# A nanobody against a DUF306 domain

The surface covered by this nanobody lies on a DUF306 domain-containing protein from Verrucomicrobiota. It takes in several strands, nearby loops and a short helical stretch, and it mixes hydrophobic side chains with charged ones.

Target sequence: MKTLLPLLTCAALALSLTACQTTMPARQFAEPASGWQTKTGQLAYTDGRMSLIGEVLVRYSKGGDFELTFTKAGGITLLSIRQDANFAQAEGPLARGRWSGTTAEAPARLKGWFQLRDKIVNGRRMTSIRHDAGEQSFTLRF

Starting nanobody, 112 residues: EVQLVESGGGLVQAGGSLRLSCVASGIDLLNSMQAWYRQPPGNERDWVATIRPGPPGYADSVKGRFTVSRDNAKNTLYLQMNSLEPEDTATYYCWDVQPNIWGQGTLVTVSS

Co-folded model of the target and the binder:
């Protein structure tokens, strides 16, 4: 008479791992709504190695939802940003791919870009904005 | 006088590999940022890869399959494309972002 251990004991251990859900939750940004503002303008950017001039399209809400698209002449997008008060996403050549996270965790190459949100939202009546972040310098004209 | 010239495109079966070249003349690639873009038939140009000092960047759709590199002695930008899929069919362009110069493109067709 062979005694067999029940096979059910191995399945219970799969749920005790420490690696679940500790990585990052997916971030869903608010959909654009009729109350969002739209601004278009020119951006001059430098980071000590290169200078770029291109067009910027900005959409934002008073609650701090924010989109920025930076486009080179000929319509080529260099950077797309989506942001709210705490979280940000960037994509494109200047982002070296796609990045998302809290703005506090942002890599140095993106920090100056994400800081434009507060400058633009708080300066919505201004036609010119200047921002410096380390080696990065931004001049916006709407 | 300033030119970027792509080559190495062609017809390849799915799962295959190609290496694209972009030869620069009249400019030095070292002092700028370069990128590969592609334009699928009937679509806009899409970013593929970027190279500048430091780590290169890749679009999610090509990460792990494509590698961008530069040979400074030959003033040449490369795109190594592995595990090609039919969705990779496009005209591939090299771009020197500053002074905003494009090559003429090279067609890559991936068949099943």
């Amino acid at each position: 008479m062979k005694t067999l251990l029940p096979l059910l004991t191995c399945a219970a251990l799969a749920l005790s791992l420490t690696a679940c859900q500790t990585t990052m939750p997916a971030r869903q940004f608010a959909e654009p709504a009729s109350g969002w503002q739209t601004k278009t303008g020119q951006l001059a950017y430098t980071d000590g190695r290169m200078s770029l001039i291109g067009e910027v399209l900005v959409r934002y809400s008073k609650g701090g939802d924010f989109e920025l698209t930076f486009t080179k002449a000929g319509g080529i997008t260099l950077l797309s940003i989506r942001q709210d008060a705490n979280f940000a996403q960037a994509e494109g050549p200047l982002a070296r791919g796609r990045w998302s996270g809290t703005t506090a965790e942002a890599p140095a190459r993106l920090k100056g870009w994400f800081q434009l949100r507060d400058k633009i939202v708080n300066g919505r009546r201004m036609t010119s904005i200047r921002h410096d972040a380390g080696e990065q310098s931004f001049t916006l004209r709407f | 006088e300033v030119q970027l010239v792509e080559s190495g495109g062609g017809l390849v079966q799915a799962g295959g590999s190609l290496r694209l070249s972009c030869v620069a003349s009249g400019i030095d690639l070292l002092n700028s940022m370069q990128a590969w873009y592609r334009q699928p038939p009937g679509n806009e140009r899409d970013w593929v890869a970027t190279i500048r000092p430091g780590p290169p960047g890749y679009a999610d759709s090509v990460k792990g399959r494509f590698t961008v590199s530069r040979d400074n002695a030959k003033n040449t930008l490369y795109l190594q494309m592995n595990s090609l899929e039919p969705e990779d069919t496009a005209t591939y362009y090299c771009w020197d972002v500053q002074p905003n110069i494009w090559g003429q493109g090279t067609l890559v067709t991936v068949s099943s």

Numbering runs sequentially along each chain and follows no antibody scheme. Every structure and every effect on binding described here was computed rather than measured.

In the starting model, the binder's Tyr37, Trp95 and Trp102 gathered around target Ile76, while its Trp47 lay across target Gly92, Pro93, Arg96 and Gly97. Binder Met33 rested against target Met50 and Leu94. Salt bridges joined binder Arg52 to target Asp47 and binder Asp60 to target Arg98. Each variant was made from the best design so far.

## CDR3 and the flanks of CDR2

Here's what T50I/Q98Y did to this binder: it lowered the predicted affinity. Thr50 in CDR2 had rested on target Pro93, while Gln98 in CDR3 only grazed target Ser51, Leu52 and Lys72. With both replacements the model could not place the binder reliably. Added bulk may have been the trouble, but neither replacement can be blamed alone.

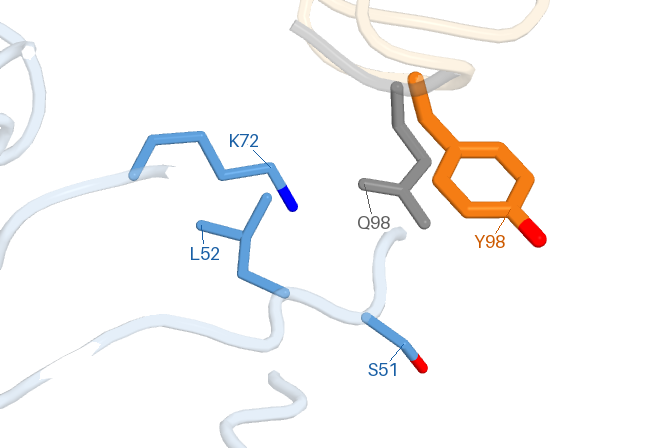
Q98Y beside target Ser51, Leu52 and Lys72, laid onto the earlier design's pose, with the old side chain gray, the new one orange and target residues blue. Here and below, any dashes link polar atoms that lie close in one sampled model; the text goes by what most predictions agree on, which may be fewer bonds.

The modeled complex suggested that V97I, in CDR3, left binding about where it was. The binder's valine had just reached target Leu52 and Lys72, whereas isoleucine settled against Leu52 and Leu78. Meanwhile binder Trp95 lost its packing with target Lys72 and Ile76, so one hydrophobic contact seems to have been traded for another. Valine stayed.

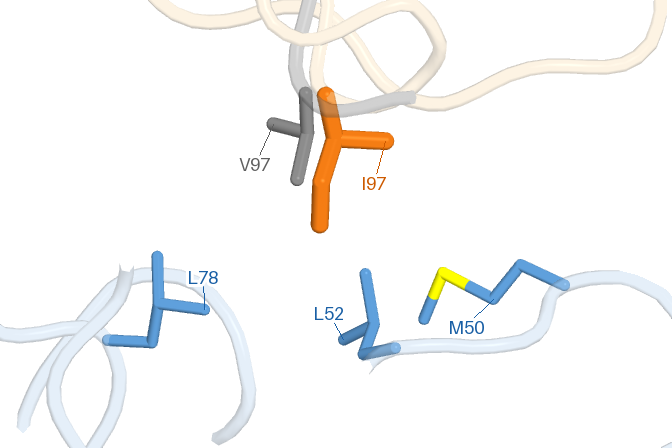
V97I with target Met50, Leu52 and Leu78.

The G57Y variant was predicted to bind less strongly. Gly57 in CDR2 had brushed target Arg96, and the tyrosine version gave no dependable complex. Glycine fits tight spaces and unusual backbone angles, and an aromatic residue may have been unable to do the same.

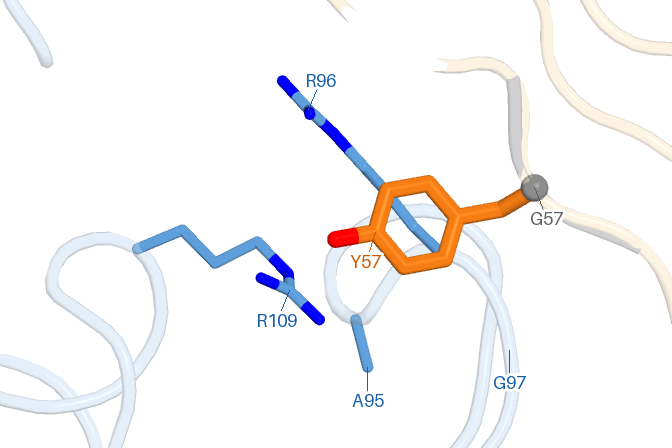
G57Y laid onto the earlier pose, near target Ala95, Arg96, Gly97 and Arg109.

Per the model, G57I/N100T probably impaired recognition of the target. It replaced the same glycine along with CDR3's Asn100, which had leaned on target Lys72, and the binder's position again became uncertain. That is consistent with a need for glycine at 57, although the threonine could also have contributed.

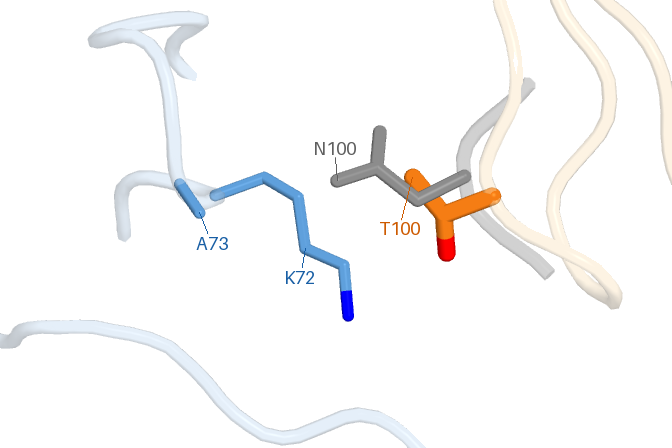
N100T superimposed on the earlier pose, with target Lys72 and Ala73.

## The patch around target Met50, Pro93 and Leu94

The thing to know about M33E is that it weakened the predicted interaction. Met33 in CDR1 had nestled against target Met50 and Leu94, and no trustworthy arrangement emerged with glutamate. The likely reason is the cost of stripping water from a carboxylate to put it among nonpolar side chains.

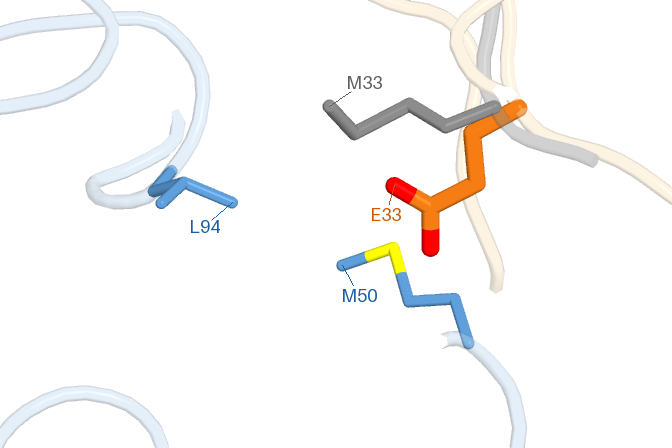
M33E laid onto the earlier pose, against target Met50 and Leu94.

Basically, T50L pushed computed binding neither up nor down. Leucine met target Pro93 just as threonine had. Elsewhere, binder Met33 picked up target Leu52 while binder Asn100 let go of target Lys72. This CDR2 position apparently had room for leucine without gaining from it, and the starting sequence remained the best design so far.

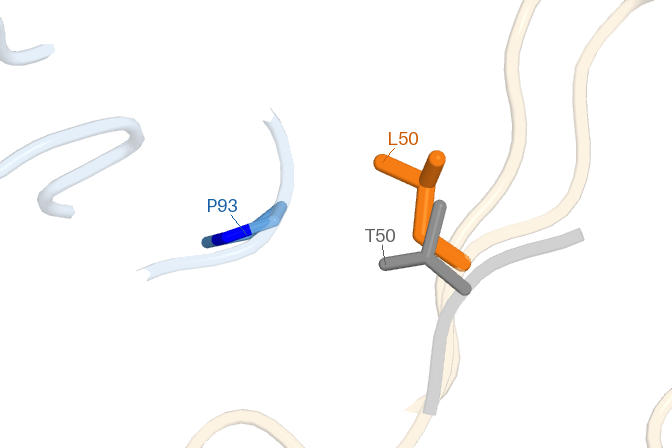
T50L next to target Pro93.

## The CDR2 loop beside target Arg49 and Arg96

Together, the CDR2 replacements P53Q/G57Q lowered predicted affinity. Binder Pro53 had lain against target Arg49, with Gly57 at the edge of target Arg96, and the two glutamines left the complex poorly defined. Every variant that replaced Gly57 had thus fared worse, though only the tyrosine tested that position alone.

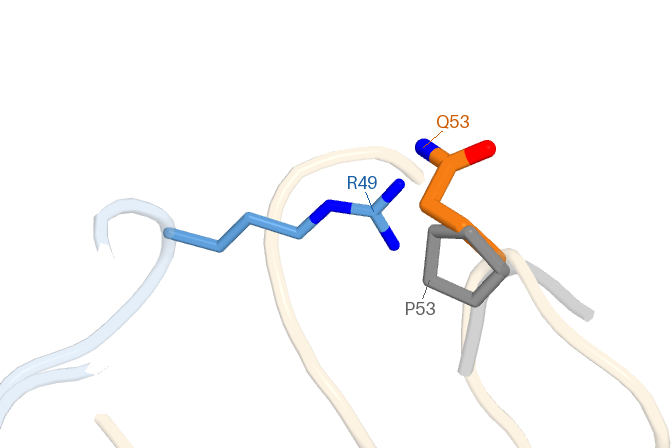
P53Q superimposed on the earlier pose, beside target Arg49.

The modeled complex suggested that P55W loosened binding. Pro55, in the CDR2 turn, had made only glancing contact with target Arg96. Tryptophan yielded no reliable binding geometry, perhaps because the turn could not accommodate so large a ring.

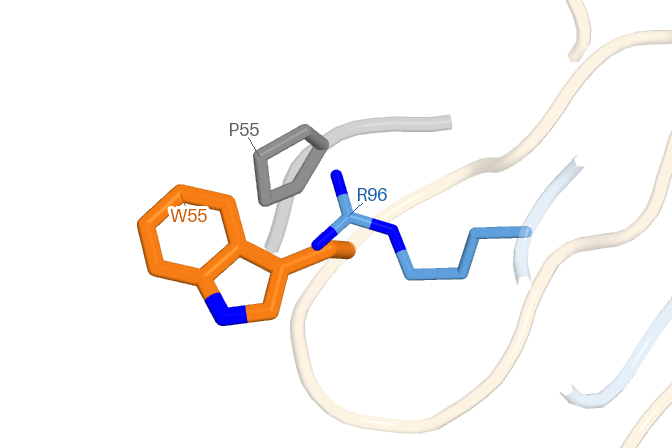
P55W near target Arg96.

The P53S variant was predicted to bind far more strongly. Serine actually made less contact with target Arg49 than proline had. However, binder Arg52 no longer sat close to the like charge of target Arg96, and binder Val97 now packed against target Leu52. Removing the proline may have let CDR2 relax and ease that repulsion. This became the best design so far.

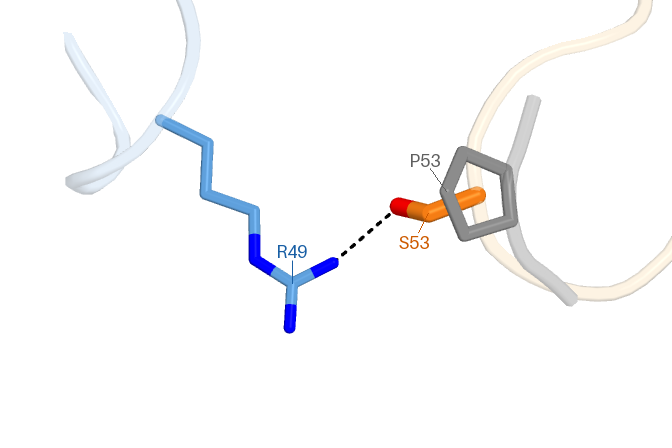
P53S beside target Arg49.

Per the model, S32K/R52F/P56T/P99G probably enhanced recognition, and all four replacements were carried forward. Binder Arg52 had paired with target Asp47 and touched Met50. Phenylalanine gave up the salt bridge but covered both Met50 and Leu94, a natural setting for an aromatic ring. Binder position 56 still only skimmed target Arg96, and positions 32 in CDR1 and 99 in CDR3 had no lasting target contact before or after.

The surrounding interface shifted too. Binder Trp47 and Pro55 gained packing with target Arg96, as did binder Gln98 with target Met50. Binder Val97 lost target Leu52, and binder Asn100 lost both target Lys72 and a hydrogen bond to the Ala73 backbone. The phenylalanine is a tempting explanation, but no variant isolated it.

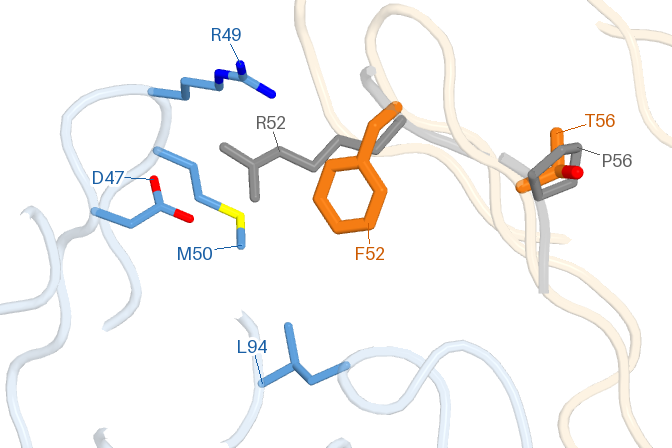
R52F and P56T with target Asp47, Arg49, Met50 and Leu94.

## The hydrophobic center and its rim

M33R/P55L/T56L/V97I greatly weakened the modeled interaction. On the binder, Met33 had been lodged against target Met50, Pro93 and Leu94, and Val97 against target Leu78. Its Pro55 had rested on target Arg96, with Thr56 just within reach. The variant could not be placed with any certainty. Arginine in a nonpolar patch is a plausible culprit, particularly as V97I had been neutral in the starting design, but the two leucines cannot be excluded.

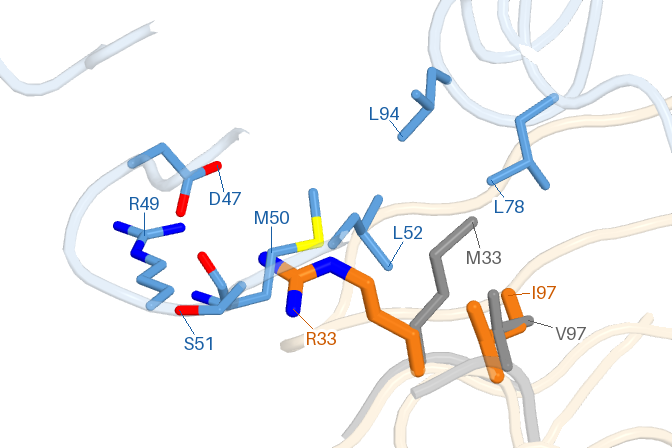
M33R and V97I laid onto the earlier pose, among target Asp47, Arg49, Met50, Ser51, Leu52, Leu78 and Leu94.

Basically, P55Y pushed predicted binding sharply downward. Tyrosine kept the proline's contact with target Arg96 and added Arg49. Binder Phe52 also reached that arginine, and binder Tyr37 gained a hydrogen bond to the backbone of target Thr77. These contacts do not explain the loss, although the earlier tryptophan likewise suggested that bulk suited this turn poorly.

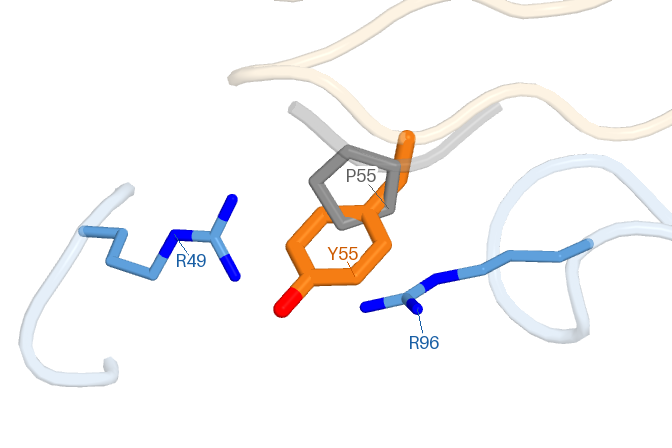
P55Y with target Arg49 and Arg96.

Here's what W95F/V97S did: it lowered the expected affinity a great deal. In CDR3, Trp95 had spanned target Lys72, Ile76 and Leu78, with Val97 also on that leucine. The variant found no convincing seat on the target. A smaller ring and a small polar side chain both take away hydrophobic surface, which probably mattered, though their shares cannot be separated.

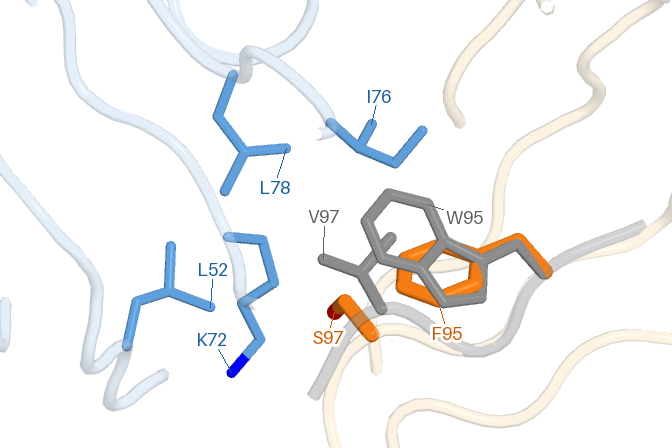
W95F/V97S superimposed on the earlier pose, with target Leu52, Lys72, Ile76 and Leu78.

The modeled complex suggested that Q34M tightened binding relative to the best design so far. Neither glutamine nor methionine at this CDR1 position touched the target consistently, so the contacts offer no explanation. Methionine may have improved the nanobody's own packing next to Met33. The replacement was kept.

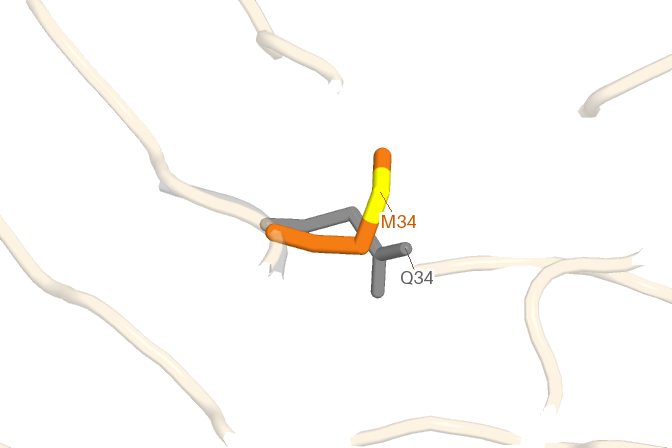
Q34M, with no target residue close enough to be drawn.

The M33L variant was predicted to bind far less strongly. The binder's methionine had reached target Met50, Pro93 and Leu94, whereas leucine held only Met50. Hydrophobicity alone was apparently not enough. Taken with the glutamate and arginine variants, this suggests that the site needed a side chain that was long and flexible as well as uncharged.

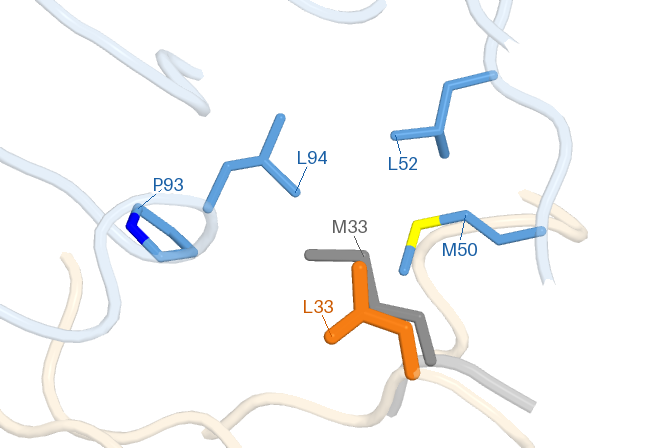
M33L among target Met50, Leu52, Pro93 and Leu94.

## The loop tips facing target Arg49

Per the model, G54D/P55G probably improved recognition of the target. Binder Gly54 had made no persistent contact, but aspartate formed salt bridges with both target Arg49 and Arg96. Glycine at 55 retained only a light touch on Arg96, where proline had packed. A carboxylate suits a place between two arginines, and the flexible neighbor may have helped it get there. Both CDR2 replacements entered the best design so far.

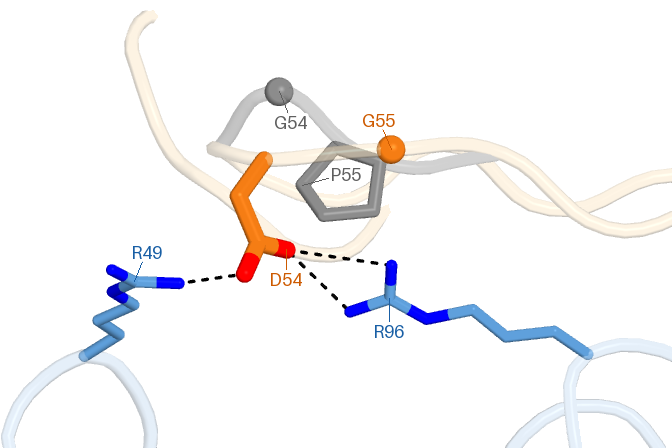
G54D/P55G with target Arg49 and Arg96.

The thing to know about N31S is that it left the computed interaction essentially alone. Asn31 in CDR1 had grazed target Arg49, and serine had no stable target contact. Binder Ser53 gained a hydrogen bond to that arginine without any clear overall benefit, and asparagine was retained.

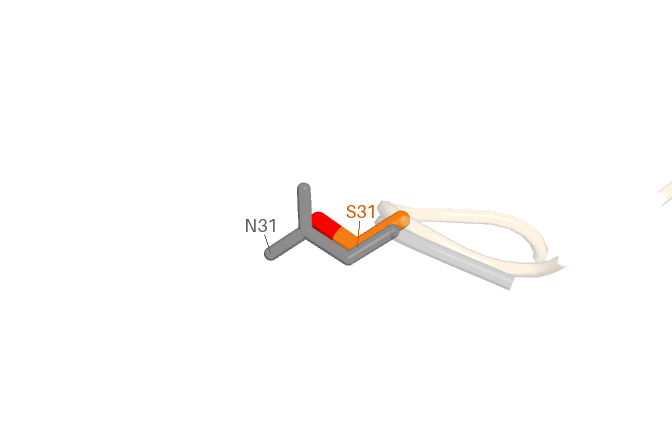
N31S, with no target residue near enough to be shown.

D54L pushed predicted binding steeply downward. The salt bridges to target Arg49 and Arg96 disappeared, leaving only a backbone hydrogen bond to Arg96. Since binder Gly55 was unchanged, this supports a role for the aspartate itself, although leucine's nonpolar bulk may have added to the cost of losing the charge. Aspartate stayed.

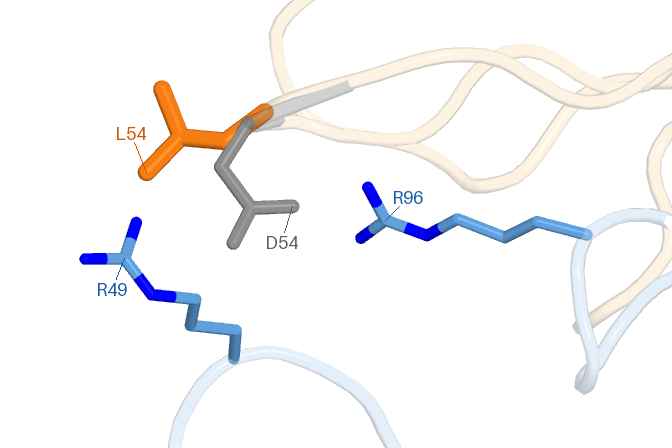
D54L beside target Arg49 and Arg96.

## The whole interface

The best design overall carried S32K/Q34M/R52F/P53S/G54D/P55G/P56T/P99G. It was predicted to bind far better than the starting nanobody, and its interface was modeled with confidence.

Final sequence: EVQLVESGGGLVQAGGSLRLSCVASGIDLLNKMMAWYRQPPGNERDWVATIFSDGTGYADSVKGRFTVSRDNAKNTLYLQMNSLEPEDTATYYCWDVQGNIWGQGTLVTVSS

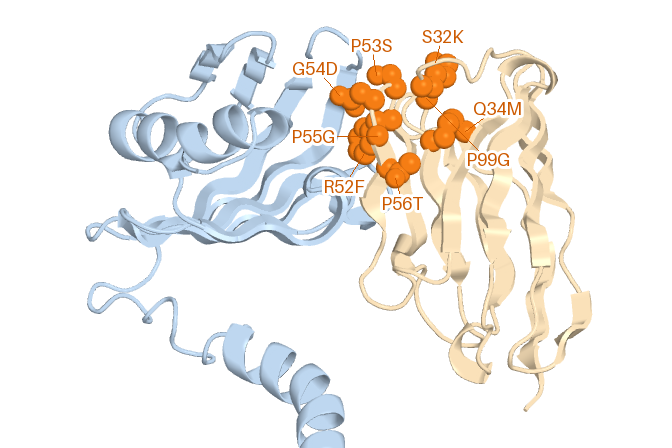
The whole final complex, with the target pale blue, the binder pale orange and the side chains that differ from the start as orange spheres.

The predictions favored a binder that covered two hydrophobic patches. On one, binder Met33 reached target Met50, Leu52 and Leu94, accompanied by the aromatic Phe52 and, at the edge, Gln98. On the other, binder Tyr37, Trp95 and Trp102 surrounded target Ile76, while Trp95 and Val97 covered target Leu78. The framework's Trp47 lay over the target stretch from Gly92 to Gly97. The target's arginines were met by acidic side chains, with binder Asp54 bridging Arg49 and Arg96 and binder Asp60 pairing with Arg98. The framework positions were never varied, so their importance rests on modeled contacts alone.

Around these contacts, the predictions favored small residues in CDR2, namely serine at 53 and glycine at 55 and 57, together with methionine at 34 in CDR1. They argued against a charged or branched residue at 33, large side chains at 55 or 57, a hydrophobic replacement for Asp54, and trimming Trp95 and Val97 together.